# Designing a minibinder against a phospholipase A2 domain

The target was a phospholipase A2 domain-containing protein from Pteriomorphia.

Target sequence: MDVQVKNYLNTKNRRDSNSSEKPFAPEKTGEPEGGLGVGIFPGTKWCGLGNDASSYDDLGKFNVTDACCREHDHCPYFIDHFETKYNYQNPYPWTLSHCDCDNKLYGCLKKANTSASDEVGKLFFGLLNVHCFTFQEGEYCAKSHFSGLYCEEKGYGERAVTQTFPHQWGEDILG

Starting binder: VPELFLPSSPLYPKYREIHLKAVEMKKAGASDKELAAYLDESLKDWSPEDAYLVRVSKMFMKI

A model of the two together, with the target as the first chain:
Amino acid sequence: MDVQVKNYLNTKNRRDSNSSEKPFAPEKTGEPEGGLGVGIFPGTKWCGLGNDASSYDDLGKFNVTDACCREHDHCPYFIDHFETKYNYQNPYPWTLSHCDCDNKLYGCLKKANTSASDEVGKLFFGLLNVHCFTFQEGEYCAKSHFSGLYCEEKGYGERAVTQTFPHQWGEDILG
Amino acid sequence: VPELFLPSSPLYPKYREIHLKAVEMKKAGASDKELAAYLDESLKDWSPEDAYLVRVSKMFMKI
């Protein structure tokens, strides 16, 4: 169903269009933008795995949505997939960002209010419900058991604390 | 966060393996076509919903 042989996909539907609510149609462009399932939301240069932009000013077809992602990509505080950073081990396959960055992304995508911004928002804040973090002083695991099942040594100090994002994207899907 | 991505999920070890291999291939210079082919083959027997989740999870990595 949602294979990316042709298009970066939305498994809910088969649509691809400019900034309207139409399905994406990757065959129409001849070349898919960004690899489906491997990187970047079609029609953008900054929404996804790194970026495909040739410069800061290089925005994809869905330029308003893309500008939101561009700003988020410049978040100064982040933890890569499965990385231990800020005394926290990220158990997820995606990057965790400081909550300030995710708040800005949320607001930016809501303000953009296009078909593309809605799709990105649904993925990030709805389907995946990506967590964000803040810095707090407290107890952390200094050394995990090699199995990963419990903490062998604890430390005390500043560390990242993750939280669920406080707002739903406002779609009719219940998780 | 979908159950698939929780360490307690029965599919988490397989998903994590597929994910890490894809990232390794990307860092080693694999083309988008090569990555897509790897994912198509690795996810061919998965439910459409889980396969979609694995694919979209890569959209939010900073590298």
């Amino acid at each position: 169903m949602d294979v990316q042989v042709k298009n970066y996909l939305n498994t809910k539907n088969r649509r691809d269009s400019n900034s309207s609510e139409k399905p994406f149609a990757p065959e129409k462009t001849g070349e898919p933008e960004g690899g489906l399932g491997v990187g970047i939301f079609p029609g953008t240069k900054w929404c996804g795995l790194g970026n495909d932009a040739s410069s800061y000013d290089d925005l994809g077809k869905f330029n308003v949505t893309d500008a939101c992602c561009r700003e988020h990509d410049h978040c100064p505080y982040f933890i890569d997939h499965f990385e231990t950073k800020y005394n926290y081990q990220n158990p997820y396959p995606w990057t965790l960002s400081h909550c300030d960055c995710d708040n800005k992304l949320y607001g930016c995508l809501k303000k953009a209010n296009t078909s593309a911004s809605d799709e990105v928002g649904k993925l990030f804040f709805g389907l995946l419900n990506v967590h964000c973090f803040t810095f707090q002083e407290g107890e952390y695991c200094a050394k995990s058991h090699f199995s990963g099942l419990y903490c062998e040594e604890k430390g005390y100090g500043e560390r990242a604390v993750t939280q669920t994002f406080p707002h739903q994207w406002g779609e009719d899907i219940l998780g | 966060v979908p159950e698939l991505f929780l360490p307690s999920s029965p599919l988490y070890p397989k998903y994590r393996e597929i994910h890490l291999k894809a990232v390794e291939m990307k860092k080693a210079g694999a083309s988008d076509k090569e990555l897509a082919a790897y994912l198509d083959e690795s996810l061919k027997d998965w439910s459409p919903e889980d396969a979609y989740l694995v694919r979209v999870s890569k959209m939010f990595m900073k590298i």

The structures and binding effects here are model predictions, so experiments might show otherwise.

## Step 1: Phe60 to Asp

Versus the starting design, Phe60 to Asp was predicted to bind worse, and it was dropped. In the binder's third helix, Phe60 had nestled against target Leu123, Phe124 and Leu128 and made a backbone hydrogen bond with target Thr95. The variant could not be placed reliably, but a charged carboxylate probably suited this hydrophobic patch poorly.

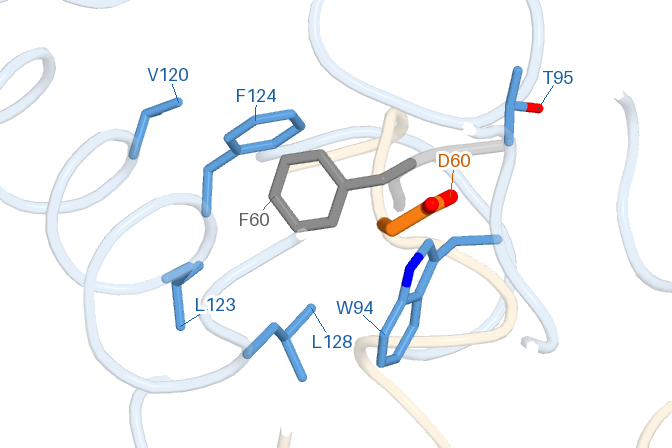
Phe60 to Asp, overlaid on the earlier pose, with the old side chain gray, the new one orange, and target residues including Leu123, Phe124 and Leu128 blue. The close-ups each come from a single predicted structure, whose polar contacts are dashed; the text goes by what most predictions agree on, which may be fewer bonds.

## Step 2: Arg16 to Lys

Arg16 to Lys, in the binder's first helix, raised predicted binding and gave the best design so far. Both side chains rested against target Phe82, while elsewhere binder Lys26 gained a salt bridge with target Asp52. The benefit may therefore have been indirect.

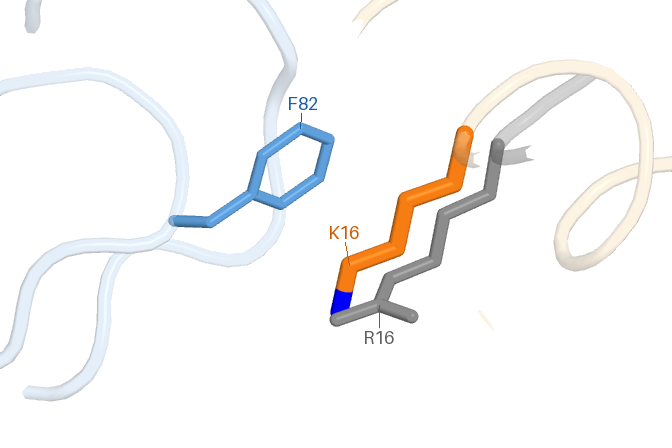
Arg16 to Lys beside target Phe82.

## Step 3: Phe60 to Trp

Modelled engagement of the target waned with Phe60 to Trp, so Phe stayed. Trp still touched target Val120 and Phe124 but lost Leu123, Leu128 and the backbone bond to Thr95. Binder Met61 also left target His81. The larger ring probably fitted badly, suggesting that shape mattered here as well as hydrophobicity.

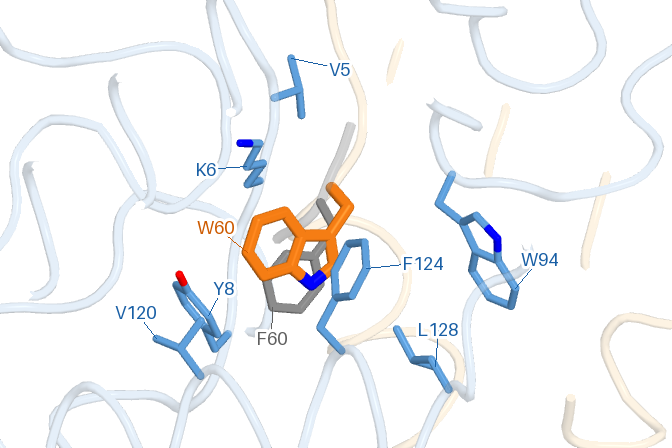
Phe60 to Trp with target Trp94, Val120, Phe124 and Leu128.

## Step 4: Arg55 to Ala and Phe60 to Tyr

Versus the best design so far, Arg55 to Ala with Phe60 to Tyr was predicted to bind far worse, and neither third-helix mutation was kept. The binder shifted: position 55 moved from target Leu36 to Tyr8, and Tyr60 retained only target Leu123. The Lys26 salt bridge vanished, as did backbone bonds from binder Met59 and Met61 to target Gly48 and Gly50. Burying a hydroxyl may have been costly, but neither mutation was tested alone.

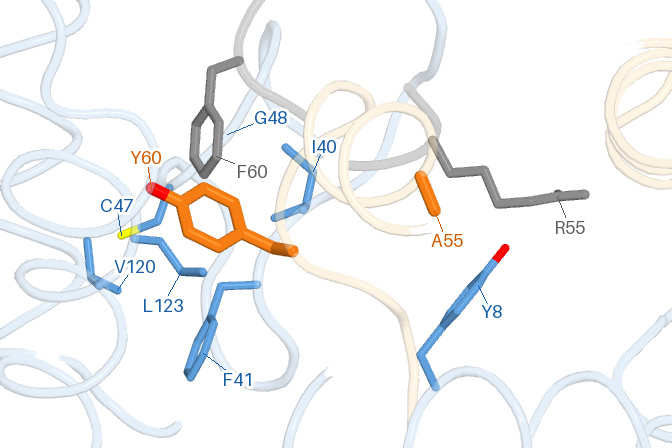
Arg55 to Ala and Phe60 to Tyr, with the old binder overlaid on the new pose, near target Tyr8, Gly48 and Leu123.

## Step 5: Lys62 to Leu

Lys62 to Leu, in the binder's C-terminal tail, lowered predicted binding and was discarded. Lys had hydrogen-bonded to the backbone of target Asp73 and Cys75 and lain against Asp73, Phe78 and Thr95. Leu kept only its backbone bond to Thr95, and binder Lys58 lost a backbone bond with target Leu49. A purely hydrocarbon side chain seemed ill suited to these polar surroundings.

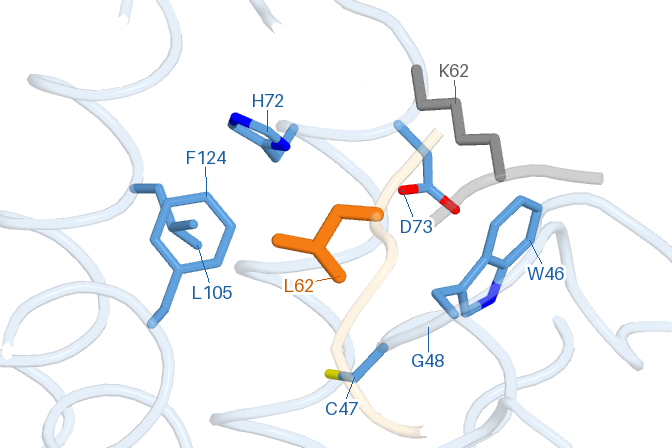
Lys62 to Leu, with the old binder overlaid on the new pose, near target Cys47, His72 and Asp73.

## Step 6: Tyr15 to Met

Predicted engagement intensified greatly with Tyr15 to Met, which joined Lys16 in the best design so far. In the first helix, Tyr had touched target Phe82 and Pro93, whereas Met touched only Pro93. Binder Met61 lost target His81, and binder Lys62 its bond to target Cys75. Flexible Met may have settled more easily than a rigid ring, but the contacts did not explain the gain.

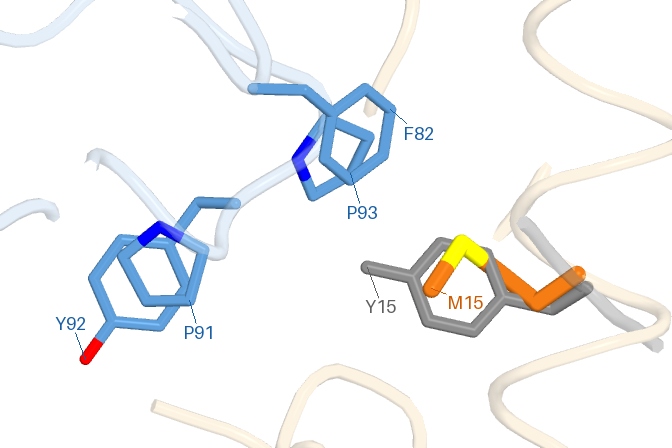
Tyr15 to Met near target Phe82 and Pro93.

## Step 7: Lys62 to Asn

Lys62 to Asn was expected to bind about as well as the best design so far, and it was not adopted. Asn exchanged target Asp73 for Leu49 and stayed against Thr95 without the backbone bond. Binder His19 lost its hydrogen bond to target His81, and binder Val23 its contact there. Polarity may explain why Asn was tolerated and Leu was not, although the parent designs differed.

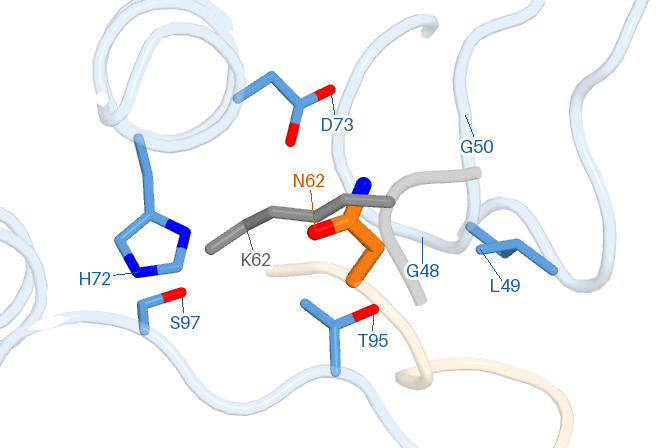
Lys62 to Asn with target Leu49, Asp73 and Thr95.

## Step 8: Pro7 to Val

Pro7 to Val sent predicted binding sharply down, so Pro remained. It had leaned on target Pro91 from the binder's N-terminal loop, and the variant had no dependable placement. Proline restricts the backbone and may have held this loop in shape.

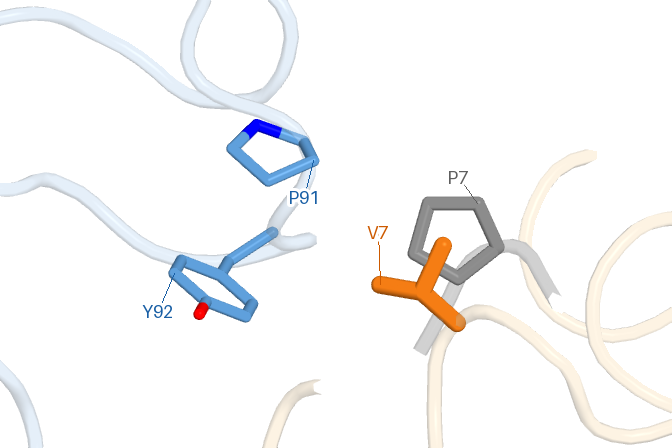
Pro7 to Val, overlaid on the earlier pose, beside target Pro91 and Tyr92.

## Step 9: Leu35 to Asp

Computed engagement persisted almost unchanged with Leu35 to Asp, which was not carried forward. This second-helix position lost its hold on target Val38, and binder His19 lost its hydrogen bonds and its contact with target Phe82. New contacts from binder Leu39, Tyr52 and Val56 to target Gly37, Leu36 and Leu127, respectively, may have compensated.

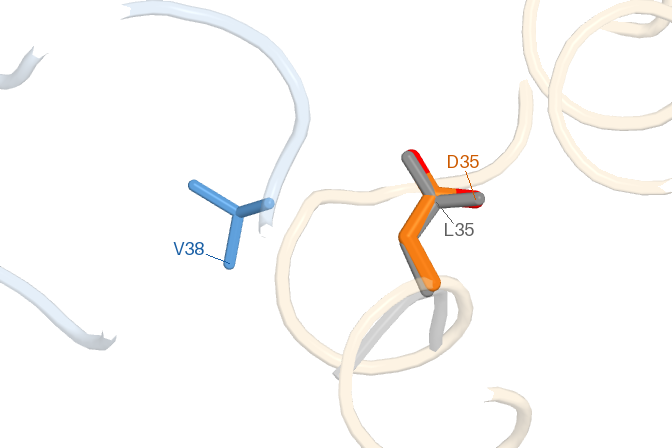
Leu35 to Asp beside target Val38.

## Step 10: His19 to Leu

Versus the best design so far, His19 to Leu was predicted to bind about equally well, and His stayed. From the first helix, it had touched target His81, Phe82 and Pro93, hydrogen-bonding to His81 and the Pro93 backbone. Leu touched only Pro93, while binder Val56 gained target Leu127 and binder Met61 regained target His81. The hydrogen bonds appeared dispensable.

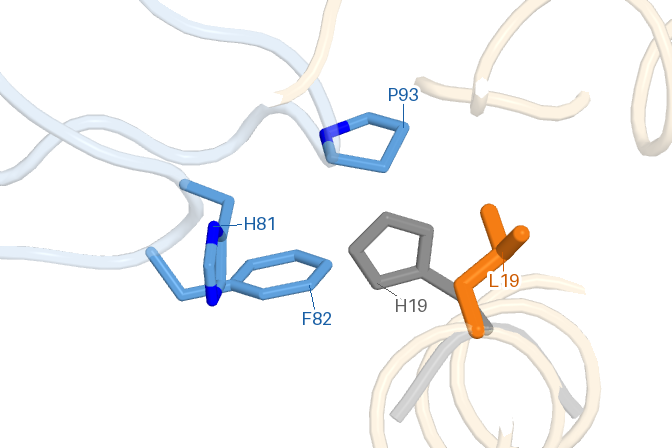
His19 to Leu with target His81, Phe82 and Pro93.

## Step 11: His19 to Ile

His19 to Ile left predicted binding roughly flat and was set aside. Ile met target Phe82 and Pro93 without hydrogen bonds. The binder's third helix gained contacts with target Gly37 and Pro93, while binder Phe5 and Val56 lost target Leu128. As with Leu, nonpolar contact with Pro93 seemed sufficient.

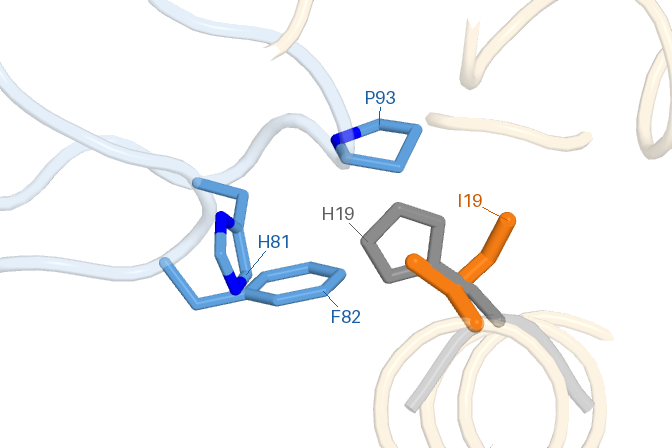
His19 to Ile with target His81, Phe82 and Pro93.

## Step 12: Tyr52 to Leu

Modelled engagement weakened with Tyr52 to Leu, so the mutation was dropped. Tyr had reached target Leu127 from the third helix, but Leu found no lasting partner. Although binder Val56 picked up Leu127, this apparently could not replace the longer aromatic side chain.

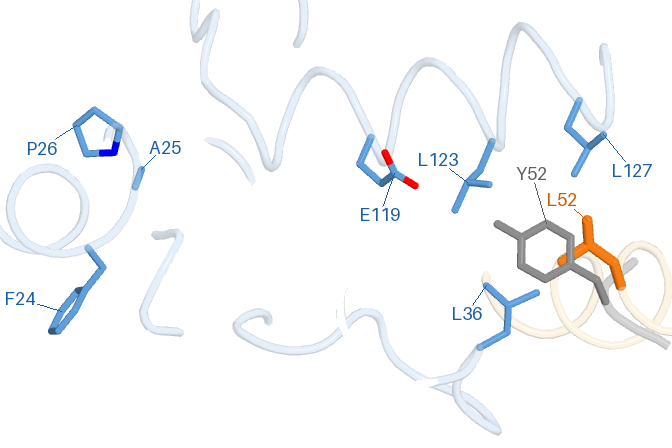
Tyr52 to Leu near target Leu36, Leu123 and Leu127.

## Step 13: Asp32 to Gln and Leu35 to Asn

Versus the best design so far, Asp32 to Gln with Leu35 to Asn was predicted to bind similarly, and neither was retained. In the second helix, Asp32 had only grazed target Leu36 and Val38, whereas Gln settled against Val38. Asn35 gave up Val38 and merely brushed target Gly37. Binder His19 again lost its hydrogen bonds and target Phe82. The changes may have cancelled, or this helix may have contributed little.

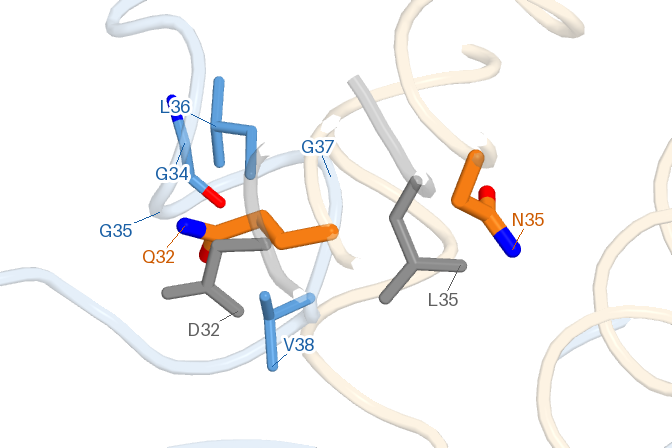
Asp32 to Gln and Leu35 to Asn near target Leu36, Gly37 and Val38.

## Step 14: Val1 to Ile

Val1 to Ile, at the binder's N-terminus, reduced predicted binding and was rejected. Both residues contacted target Tyr92, Trp94 and His131. The binder's third helix gained contacts with target Leu36, and binder His19 suffered the same losses tolerated in steps 9 and 13. The contacts thus offered no clear explanation, though the extra bulk may have fitted poorly.

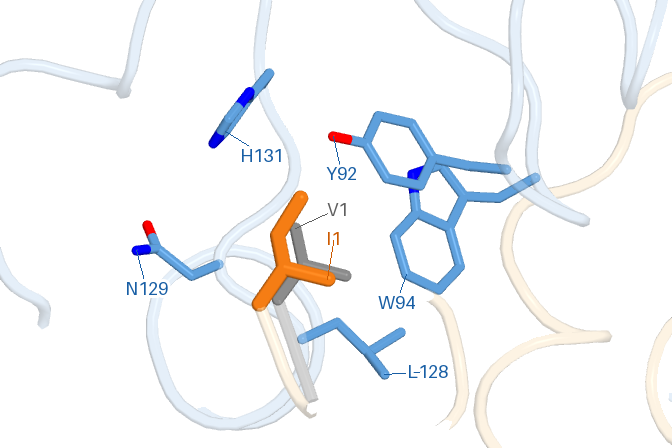
Val1 to Ile among target Tyr92, Trp94 and His131.

## Step 15: Val56 to Ile

Predicted engagement held about steady with Val56 to Ile, and Val was kept. This third-helix position traded target Leu123 for Leu127 while retaining Leu128. Binder Arg55, Met61 and Ile63 gained target Gly37, His81 and Gly50, respectively. The leucine-rich surface seemed to accept either branched side chain.

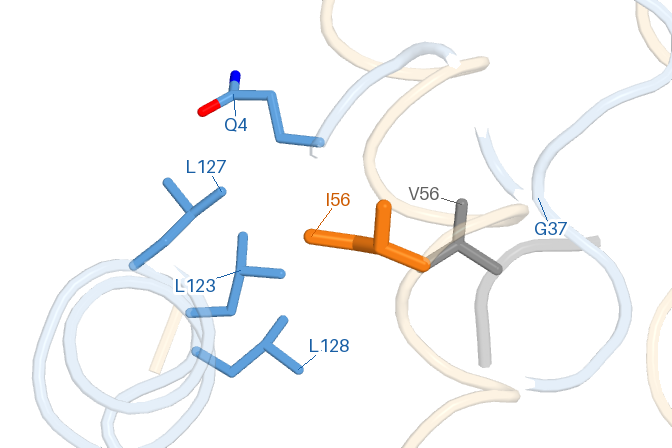
Val56 to Ile with target Leu123, Leu127 and Leu128.

## Step 16: Lys58 to Leu and Met61 to Ile

Versus the best design so far, Lys58 to Leu with Met61 to Ile was predicted to bind better, and both were kept. In the third helix, Lys58 had only skimmed target Gly39 and Leu49, and Leu remained similarly marginal. In the tail, Ile61 preserved Met's contacts with target Leu49 and Pro93 and its backbone bond with Gly50, and added His81 and Trp94. Binder Arg55 gained a hydrogen bond to the backbone of target Gly37, and binder Ser57 reached target Leu128, while binder His19 kept only its packing against target Pro93. Fuller packing by Ile61 was a plausible cause, but neither mutation was isolated.

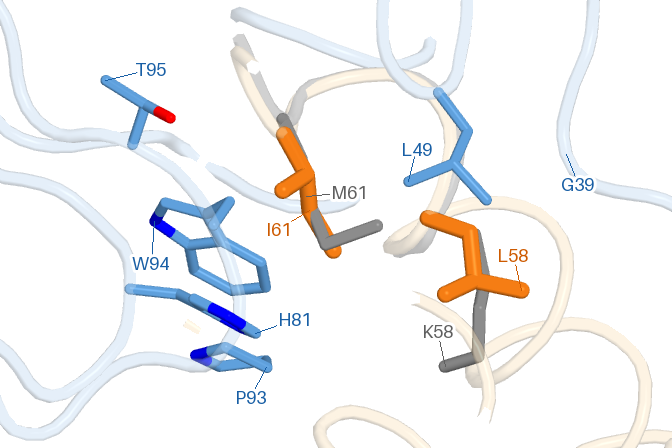
Lys58 to Leu and Met61 to Ile with target Gly39, Leu49, His81, Pro93 and Trp94.

## What this target wants from a binder

The best design overall combined Tyr15 to Met, Arg16 to Lys, Lys58 to Leu and Met61 to Ile, and was predicted to bind far better than the start.

Final binder: VPELFLPSSPLYPKMKEIHLKAVEMKKAGASDKELAAYLDESLKDWSPEDAYLVRVSLMFIKI

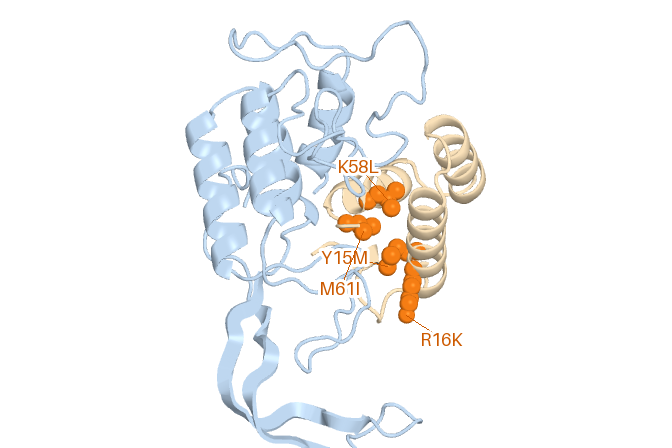
The final complex, with the target pale blue, the binder pale orange and the mutated side chains as orange spheres.

The predictions favored a hydrophobic third helix, with binder Tyr52, Val56 and Phe60 covering target Leu123, Phe124, Leu127 and Leu128. Backbone bonds tied binder Met59, Phe60 and Ile61 to target Gly48, Thr95 and Gly50. Nearby, Leu58 with Ile61 was preferred as a pair, and position 62 suited a polar side chain. Along the target's Pro91 to Trp94 loop and Phe82, the favored binder residues were compact Val1, rigid Pro7, flexible Met15 and Lys16.

Binder positions 19, 32 and 35 tolerated the changes tried. The predictions argued against charge or extra bulk at 60, Leu at 52 or 62, Ile at 1 and Val at 7.